Mutating a minibinder against the ribonuclease VapC

The starting design was a 64-residue minibinder that sat on the bacterial ribonuclease VapC in two ways. Its short N-terminal strand paired with a strand of the target, while its two helices lay across a helical surface rich in arginine. All structures and binding outcomes here were computed, not measured.

Target sequence: MRFWDSSALIPLVCEEAISASCRRLLRNDRSVAVWALTRTEMVSAVRRREREGGLDRDETRSALRRIATLAEHWTEVDALAPVRERAERLLGLHPLASADALQLAAALALAQDRPRGRPFVTADDRLGRAAEAEGFEVAIPRA

Starting binder: VTLRPGAETPILREAGERLLEALLYYSDEAAESGDPAAVNRRFERLADEIRAEARRLLRELRGR

Predicted structure:
């Protein structure tokens, strides 16, 4: 099981330079864990691309259906209070946006605060550095 | 820590595996296609069939 940050999941629903790498990671271990709000973050990213003219109507519908497909299979960390508590601590240690701190906190909660040898998948360099500093084994998809 | 599992029954677990396999296969095909929209529509039809079959099997399991 790998914990996936939303930045590494978007390439699975919208084709990008790193999409083939993200698909390879998913093939290697299909067991996906995410933060409870990850689905909403992915929908937000797809709708933003639509508003900016990066997706047409059919592409937007296809991306949203791919999100639904991924979400039907994955495991969500949804313990709000423990995750929020960890995220607040992480914000004192790492230069992260709150959404990124919540995802890293969810990964720590999943690992029961034992991140060593636990995989964390992200395409965000800042979040990847914070996850590595916390002790995760970070996987960064690359083209 | 409270987890929400994605698949609660063997029927849903099998459907989820088939959906992920289809997503991965057709994503590769679409990335190499001159008509990715047509490839994506084929994926969506298969995904709908997989979901419909899973729903039917769940109804049969519960509808004794």
């Amino acid at each position: 099981m790998r914990f996936w940050d939303s930045s590494a999941l978007i390439p699975l629903v919208c084709e990008e330079a790193i999409s083939a790498s993200c698909r390879r990671l998913l093939r290697n271990d299909r067991s996906v864990a995410v933060w409870a709000l990850t689905r909403t973050e992915m929908v937000s990213a797809v709708r933003r691309r639509e508003r900016e003219g990066g997706l047409d109507r059919d592409e937007t519908r296809s991306a949203l259906r791919r999100i639904a497909t991924l979400a039907e299979h994955w495991t969500e960390v949804d313990a709000l209070a423990p995750v929020r508590e960890r995220a607040e601590r992480l914000l004192g240690l790492h230069p992260l946006a709150s959404a990124d701190a919540l995802q890293l906190a969810a990964a720590l909660a999943l690992a029961q605060d034992r991140p060593r040898g636990r995989p964390f998948v992200t395409a965000d360099d800042r979040l990847g550095r914070a996850a590595e500093a916390e002790g995760f084994e970070v996987a960064i998809p690359r083209a | 820590v409270t987890l929400r599992p994605g698949a609660e029954t063997p029927i849903l677990r099998e459907a989820g595996e088939r959906l992920l396999e289809a997503l991965l296969y057709y994503s590769d095909e679409a990335a190499e296609s001159g008509d990715p929209a047509a490839v994506n529509r084929r994926f969506e039809r298969l995904a709908d069939e997989i979901r419909a079959e899973a729903r039917r099997l769940l109804r049969e399991l519960r509808g004794r």

1. We begin with p.Glu21Val + p.Ala31Asp + p.Asn40Gln. Binder Glu21 had grazed target Arg30, Ala31 had grazed target Glu15 and Arg23, and Asn40 had hydrogen-bonded to target Arg66. Predicted binding was far weaker than for the starting design, which remained the current lead. The variant could not be placed reliably, so no contacts explained the loss.

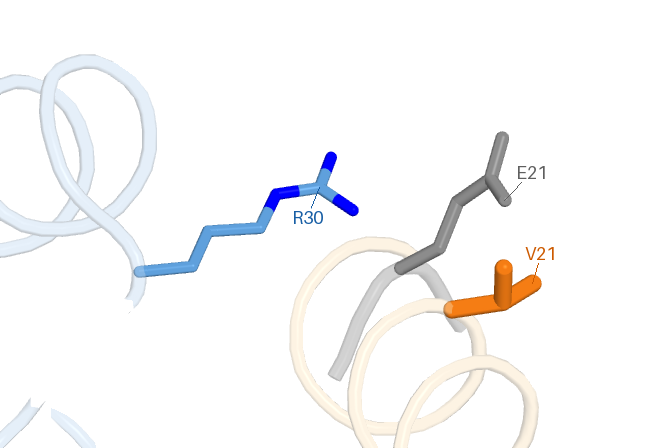
The p.Glu21Val mutation, overlaid on the earlier pose near target Arg30, with the old side chain gray, the new one orange and target residues blue. Each close-up shows one of several predicted models, with close polar atoms joined by dashes; only those that persist from model to model count as bonds in the text.

2. Next came p.Thr2Arg + p.Glu21Asp. Binder Thr2 had shared a backbone hydrogen bond with target Asp78, and Glu21 had hardly reached target Arg30. Computed binding went up, and this design became the current lead. Arg2 kept the backbone bond and leaned on target Ala79, while the shorter Asp21 formed a salt bridge with target Arg30. Either contact may have helped.

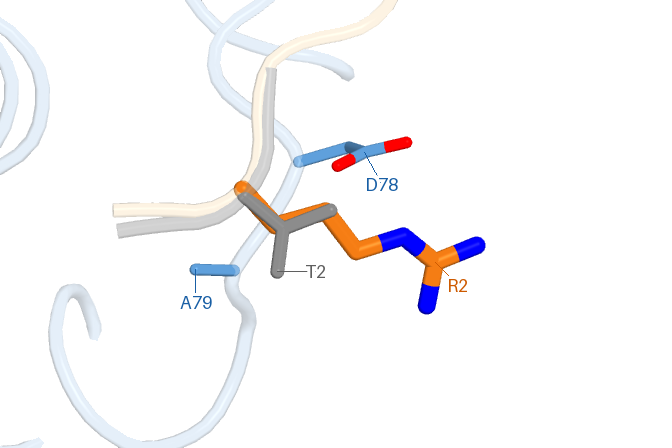
The p.Thr2Arg mutation beside target Asp78 and Ala79.

3. In p.Leu24Gln + p.Ser27Asp, the binder's leucine had rested against target Arg23, Leu26 and Arg27, and its serine had touched target Arg23 and hydrogen-bonded to Arg66. The modelled interaction got much weaker. Asp27 gained a salt bridge to target Arg66, but Gln24 only skimmed the surface, and binder Asp28 lost its bridge to target Arg23. The new charge pair apparently could not repay those losses.

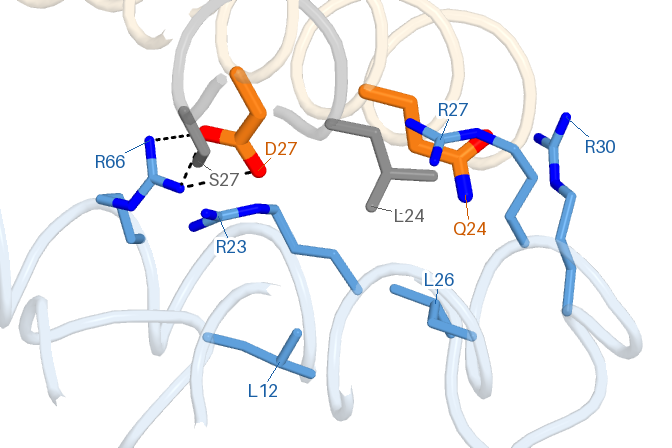
The p.Leu24Gln + p.Ser27Asp mutations among target Arg23, Leu26, Arg27 and Arg66.

4. The pair p.Glu44Trp + p.Asp48Gln replaced two acids on the binder's second helix. Both had formed salt bridges with target Arg65, and Glu44 also with target Arg61. Computed binding fell sharply, and no dependable pose emerged. Removing two negative charges opposite these arginines was a plausible cause.

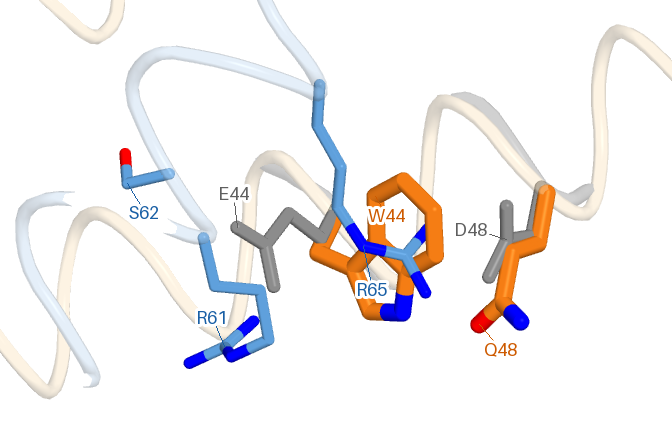
The p.Glu44Trp + p.Asp48Gln mutations, overlaid on the earlier pose by target Arg61, Ser62 and Arg65.

5. With p.Arg2His + p.Leu24Asp, the binder changed its arginine beside target Asp78 and Ala79 and its leucine against target Arg23, Leu26 and Arg27. The combination was expected to reduce affinity greatly. Its placement was uncertain, but as in design 3, a polar residue at 24 probably sacrificed nonpolar packing, even with arginines nearby.

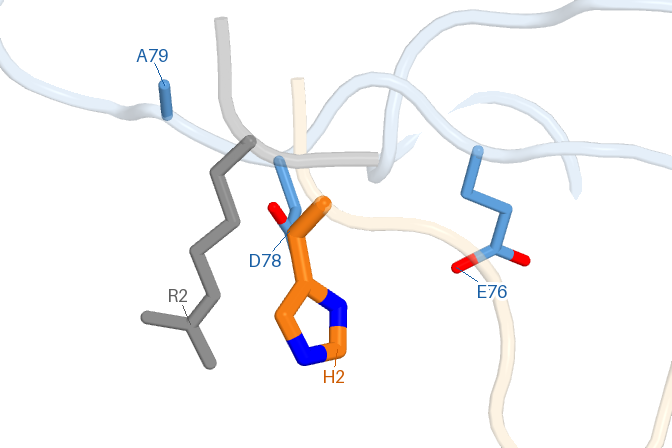
The p.Arg2His mutation with target Glu76, Asp78 and Ala79.

6. Now consider p.Leu20Phe + p.Ser27Thr. Binder Leu20 had lain against target Arg30 and His73, and Ser27 had hydrogen-bonded to target Arg66. Predicted binding was weaker. Phe20 additionally reached target Leu26 and Leu70, but Thr27 lacked the hydrogen bond, and binder Glu17 lost its bonds to target Arg30. The extra bulk may have displaced neighbouring polar contacts.

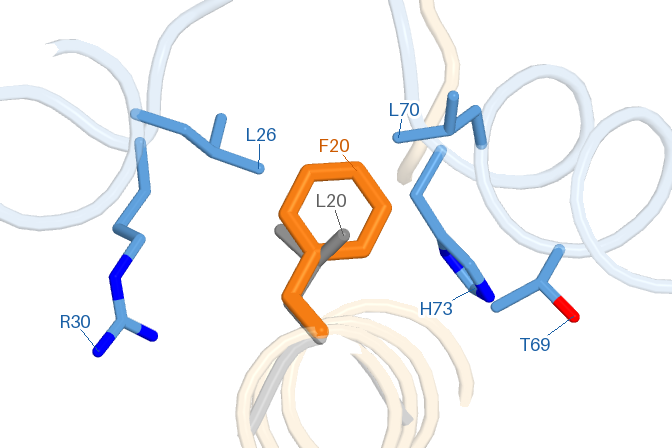
The p.Leu20Phe mutation among target Leu26, Arg30, Leu70 and His73.

7. The design p.Leu20Phe + p.Phe43Val changed that same leucine along with binder Phe43, which had pressed against target Arg66. The modelled interaction became far weaker, with no trustworthy pose. Both designs carrying Phe20 had now lost ground, though the smaller side chain at 43 could also have cost packing.

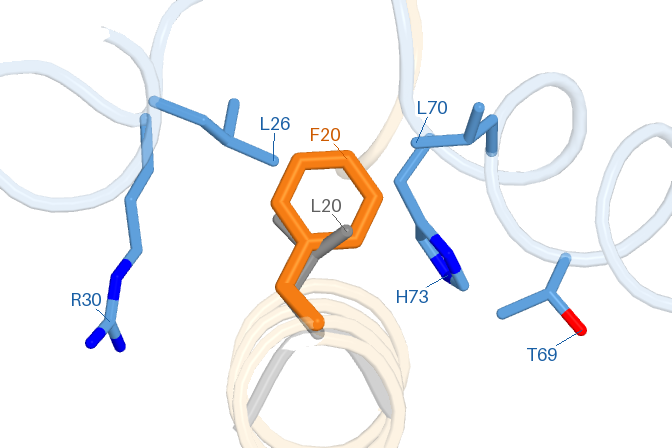
The p.Leu20Phe mutation near target Leu26, Arg30, Thr69, Leu70 and His73.

8. Three mutations came together in p.Arg2Thr + p.Ser27Gly + p.Leu58Glu. Binder Arg2 had contacted target Asp78 and Ala79, Ser27 had contacted target Arg23 and Arg66, and Leu58 had no lasting partner. Computed binding was essentially unchanged, and design 2 stayed the current lead. Thr2 kept the backbone bond, while Gly27 gave up the serine's hydrogen bond, suggesting that bond was dispensable.

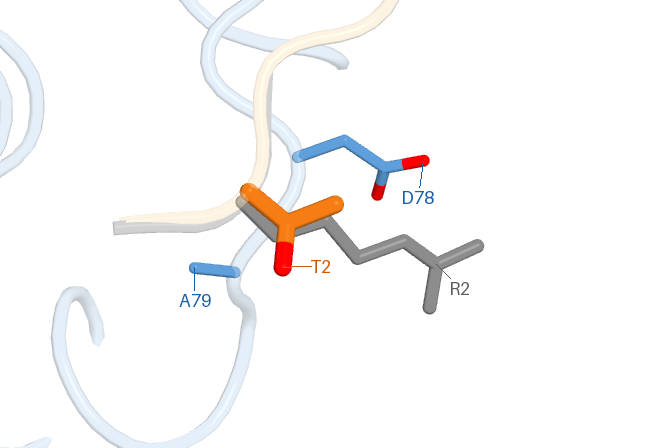
The p.Arg2Thr mutation beside target Asp78 and Ala79.

9. In p.Leu3Ile + p.Asp48Tyr, the binder's leucine had nestled among target Thr75, Val77 and Leu110, and its aspartate had paired with target Arg65. Computed binding went down. Ile3, which branches closer to the backbone, no longer reached target Leu110, and Tyr48 found no stable partner. Either loss could have mattered.

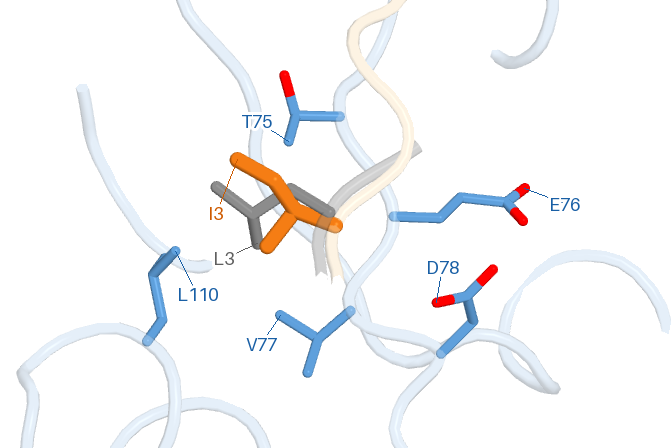
The p.Leu3Ile mutation with target Thr75, Val77 and Leu110.

10. Then came p.Arg2Leu + p.Asp21Glu, changing the binder's arginine beside target Asp78 and Ala79 and its aspartate bridged to target Arg30. Predicted binding stayed about level, and the current lead held. Leu2 kept the backbone bond and met target Ala109, while binder positions 17 and 21 lost their salt bridges to target Arg30. The new packing may have offset this.

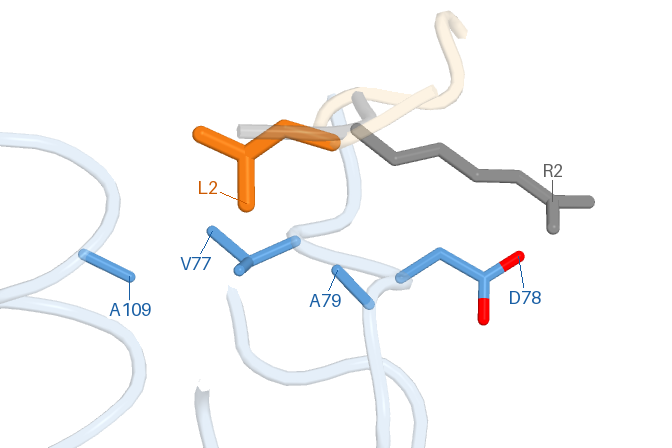
The p.Arg2Leu mutation near target Asp78, Ala79 and Ala109.

11. The design p.Asp21Lys + p.Leu23Asp + p.Ser27Gln altered the binder's first helix. Asp21 had paired with target Arg30, Leu23 had covered target Arg66, Thr69 and Leu70, and Ser27 had bonded to target Arg66. The modelled interaction weakened greatly. Lys21 put a positive charge beside target Arg30, and Asp23 bridged to target Arg66 but abandoned Thr69 and Leu70. Repulsion and lost packing probably both contributed.

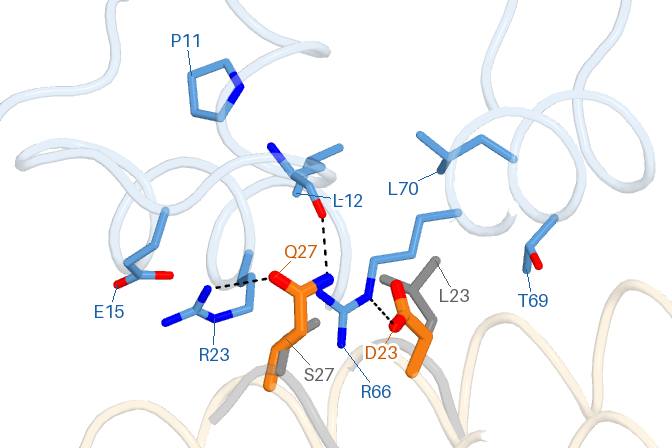
The p.Leu23Asp + p.Ser27Gln mutations among target Arg23, Arg66, Thr69 and Leu70.

12. Before p.Arg4Tyr + p.Leu23Gln, binder Arg4 had held target Glu76 by a backbone hydrogen bond and a salt bridge, and Leu23 had covered target Arg66, Thr69 and Leu70. Predicted binding was much weaker. Gln23 kept those neighbours and bonded to the backbone of target Leu12, but Tyr4 came away, and binder residues 1 to 3 each lost a contact. That suggested a loosened strand pairing.

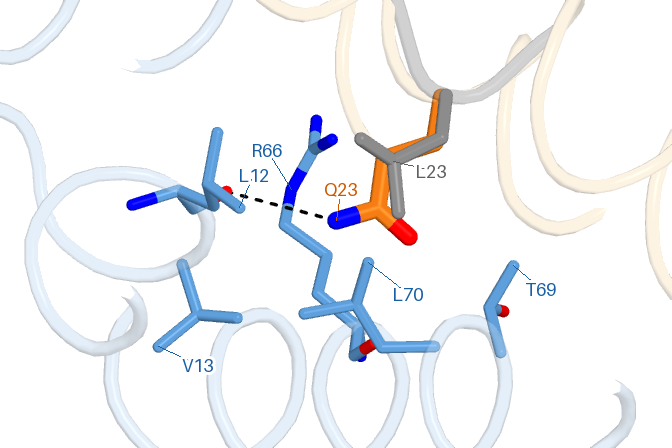
The p.Leu23Gln mutation with target Leu12, Arg66, Thr69 and Leu70.

13. The pair p.Ser27Gly + p.Asn40Trp replaced two binder residues that had each hydrogen-bonded to target Arg66. It was expected to enhance affinity, and this design became the current lead. Trp40 lay against target Arg66, while Gly27 only brushed target Arg23. An aromatic ring offers arginine a broad, electron-rich face, which may have been worth more than the hydrogen bonds.

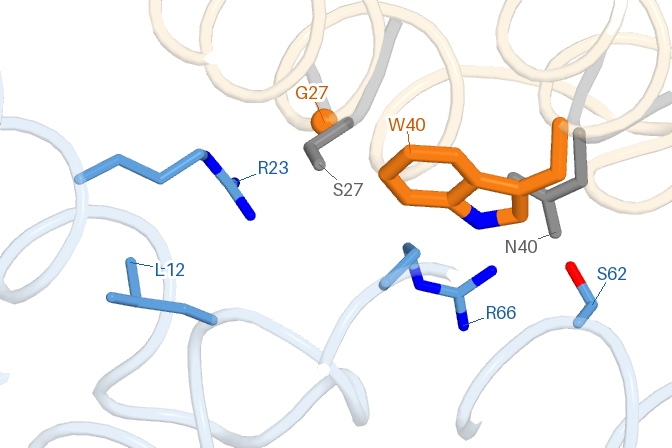
The p.Ser27Gly + p.Asn40Trp mutations near target Arg23, Ser62 and Arg66.

14. Next was p.Pro5Gln + p.Gly6Trp + p.Arg42Ala. Binder Pro5 had grazed target Trp74 and Thr75, Gly6 had shared a backbone bond with target Trp74, and Arg42 had no regular contact. Computed binding dropped steeply, leaving no reliable pose to interpret. Losing proline's rigidity in the strand was one possible cause.

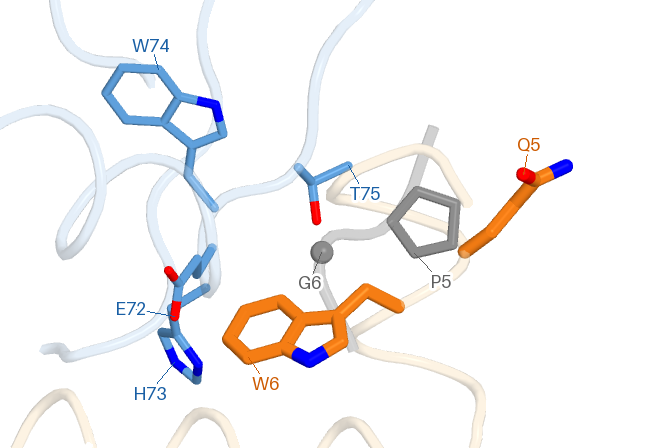
The p.Pro5Gln + p.Gly6Trp mutations, overlaid on the earlier pose by target His73, Trp74 and Thr75.

15. In p.Gly6Tyr + p.Leu19Ser, the glycine bonded to target Trp74 changed along with a leucine that had skimmed target Thr69 and Glu72. The modelled interaction was about as strong as before, and design 13 remained the current lead. Tyr6 traded the backbone bond for packing against target His73 and Trp74. A large ring could apparently fit here, so bulk alone was an unlikely explanation for design 14.

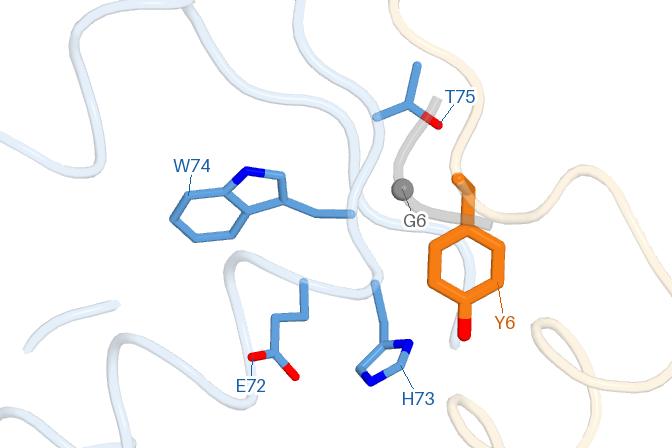
The p.Gly6Tyr mutation beside target His73 and Trp74.

16. The design p.Glu8Lys + p.Trp40Asn changed a binder loop residue without a lasting partner and the tryptophan on target Arg66. Predicted binding was weaker. Asn40 recovered its hydrogen bond to that arginine, and Lys8 stayed clear of the target. This supported the idea that the ring served better than the hydrogen bond.

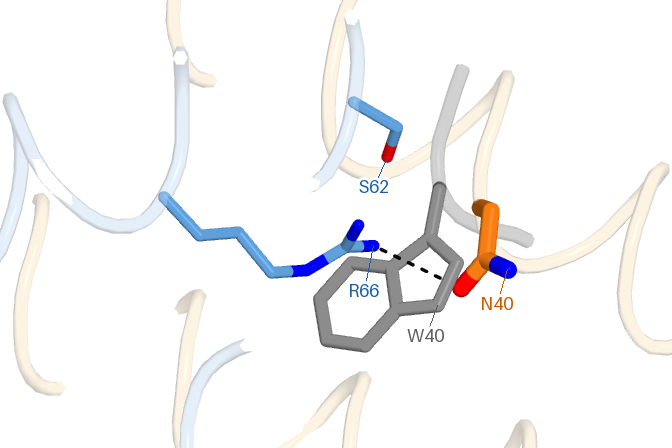
The p.Trp40Asn mutation with target Ser62 and Arg66.

17. Of the binder residues changed in p.Glu8Lys + p.Gly16Ala + p.Leu58Glu, Gly16 had lightly touched target His73, and the others had no persistent contact. Computed binding went up, making this the current lead. Ala16 settled against target Glu72, binder Ala7 gained a backbone bond to that residue, and binder Glu17 bonded to target His73. Lys8 and Glu58 remained unengaged, so alanine's helix-favoring methyl group was a plausible cause, though it was never tested alone.

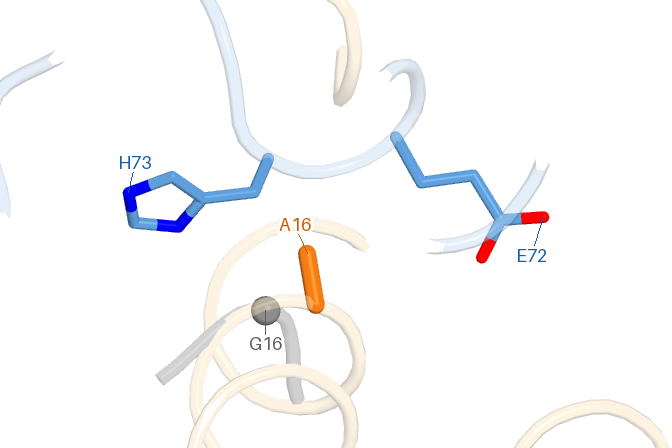
The p.Gly16Ala mutation beside target Glu72 and His73.

18. In p.Arg2Thr + p.Glu17Arg, the binder's arginine had contacted target Asp78, and its glutamate had bonded to target Arg30 and His73. Predicted binding hardly moved, and the current lead stood. Thr2 kept the backbone bond, while Arg17 merely grazed target His73. The glutamate's bonds were perhaps dispensable, or offset by a new contact between binder Ala16 and target His73.

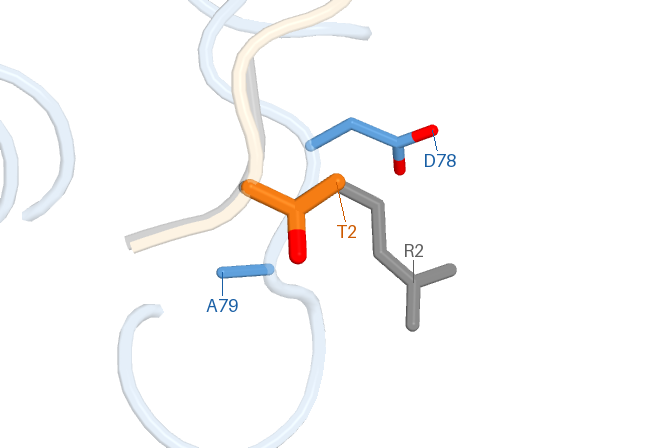
The p.Arg2Thr mutation near target Asp78 and Ala79.

The best overall was design 17, with far stronger predicted binding than the start and a confidently modelled interface. It carried p.Thr2Arg + p.Glu8Lys + p.Gly16Ala + p.Glu21Asp + p.Ser27Gly + p.Asn40Trp + p.Leu58Glu.

Final binder: VRLRPGAKTPILREAAERLLDALLYYGDEAAESGDPAAVWRRFERLADEIRAEARRLERELRGR

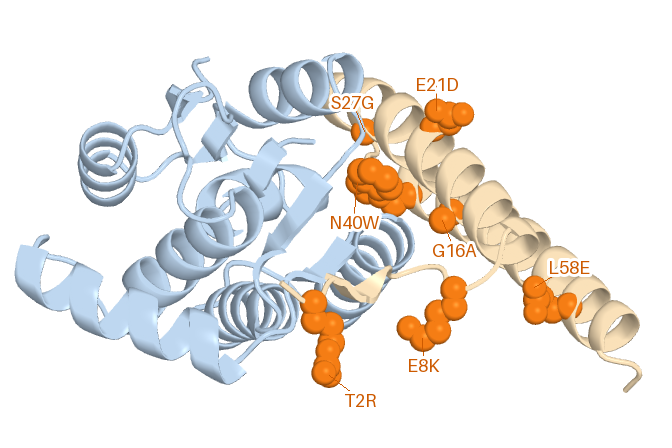
The final complex, with the target pale blue, the binder pale orange and side chains that differ from the start as orange spheres.

So what did this target want? The predictions favored a binder strand paired along target residues 74 to 78, with Leu3 reaching target Leu110 and Arg4 holding target Glu76. On the first helix they favored leucines at 20, 23 and 24 against target Leu26, Leu70 and the surrounding arginines, plus a small alanine at 16. On the second they favored tryptophan at 40 against target Arg66, phenylalanine at 43, and acids at 44 and 48 near target Arg61 and Arg65. Binder position 2 was permissive, and 27 needed no side chain.

Because mutations came in groups, the warnings remained inferences. The predictions disfavored designs that made Leu23 or Leu24 polar, enlarged Leu20, loosened the strand, stripped the second helix's acids or put lysine at 21. On this arginine-rich surface, they favored salt bridges added alongside nonpolar packing over salt bridges gained at its expense.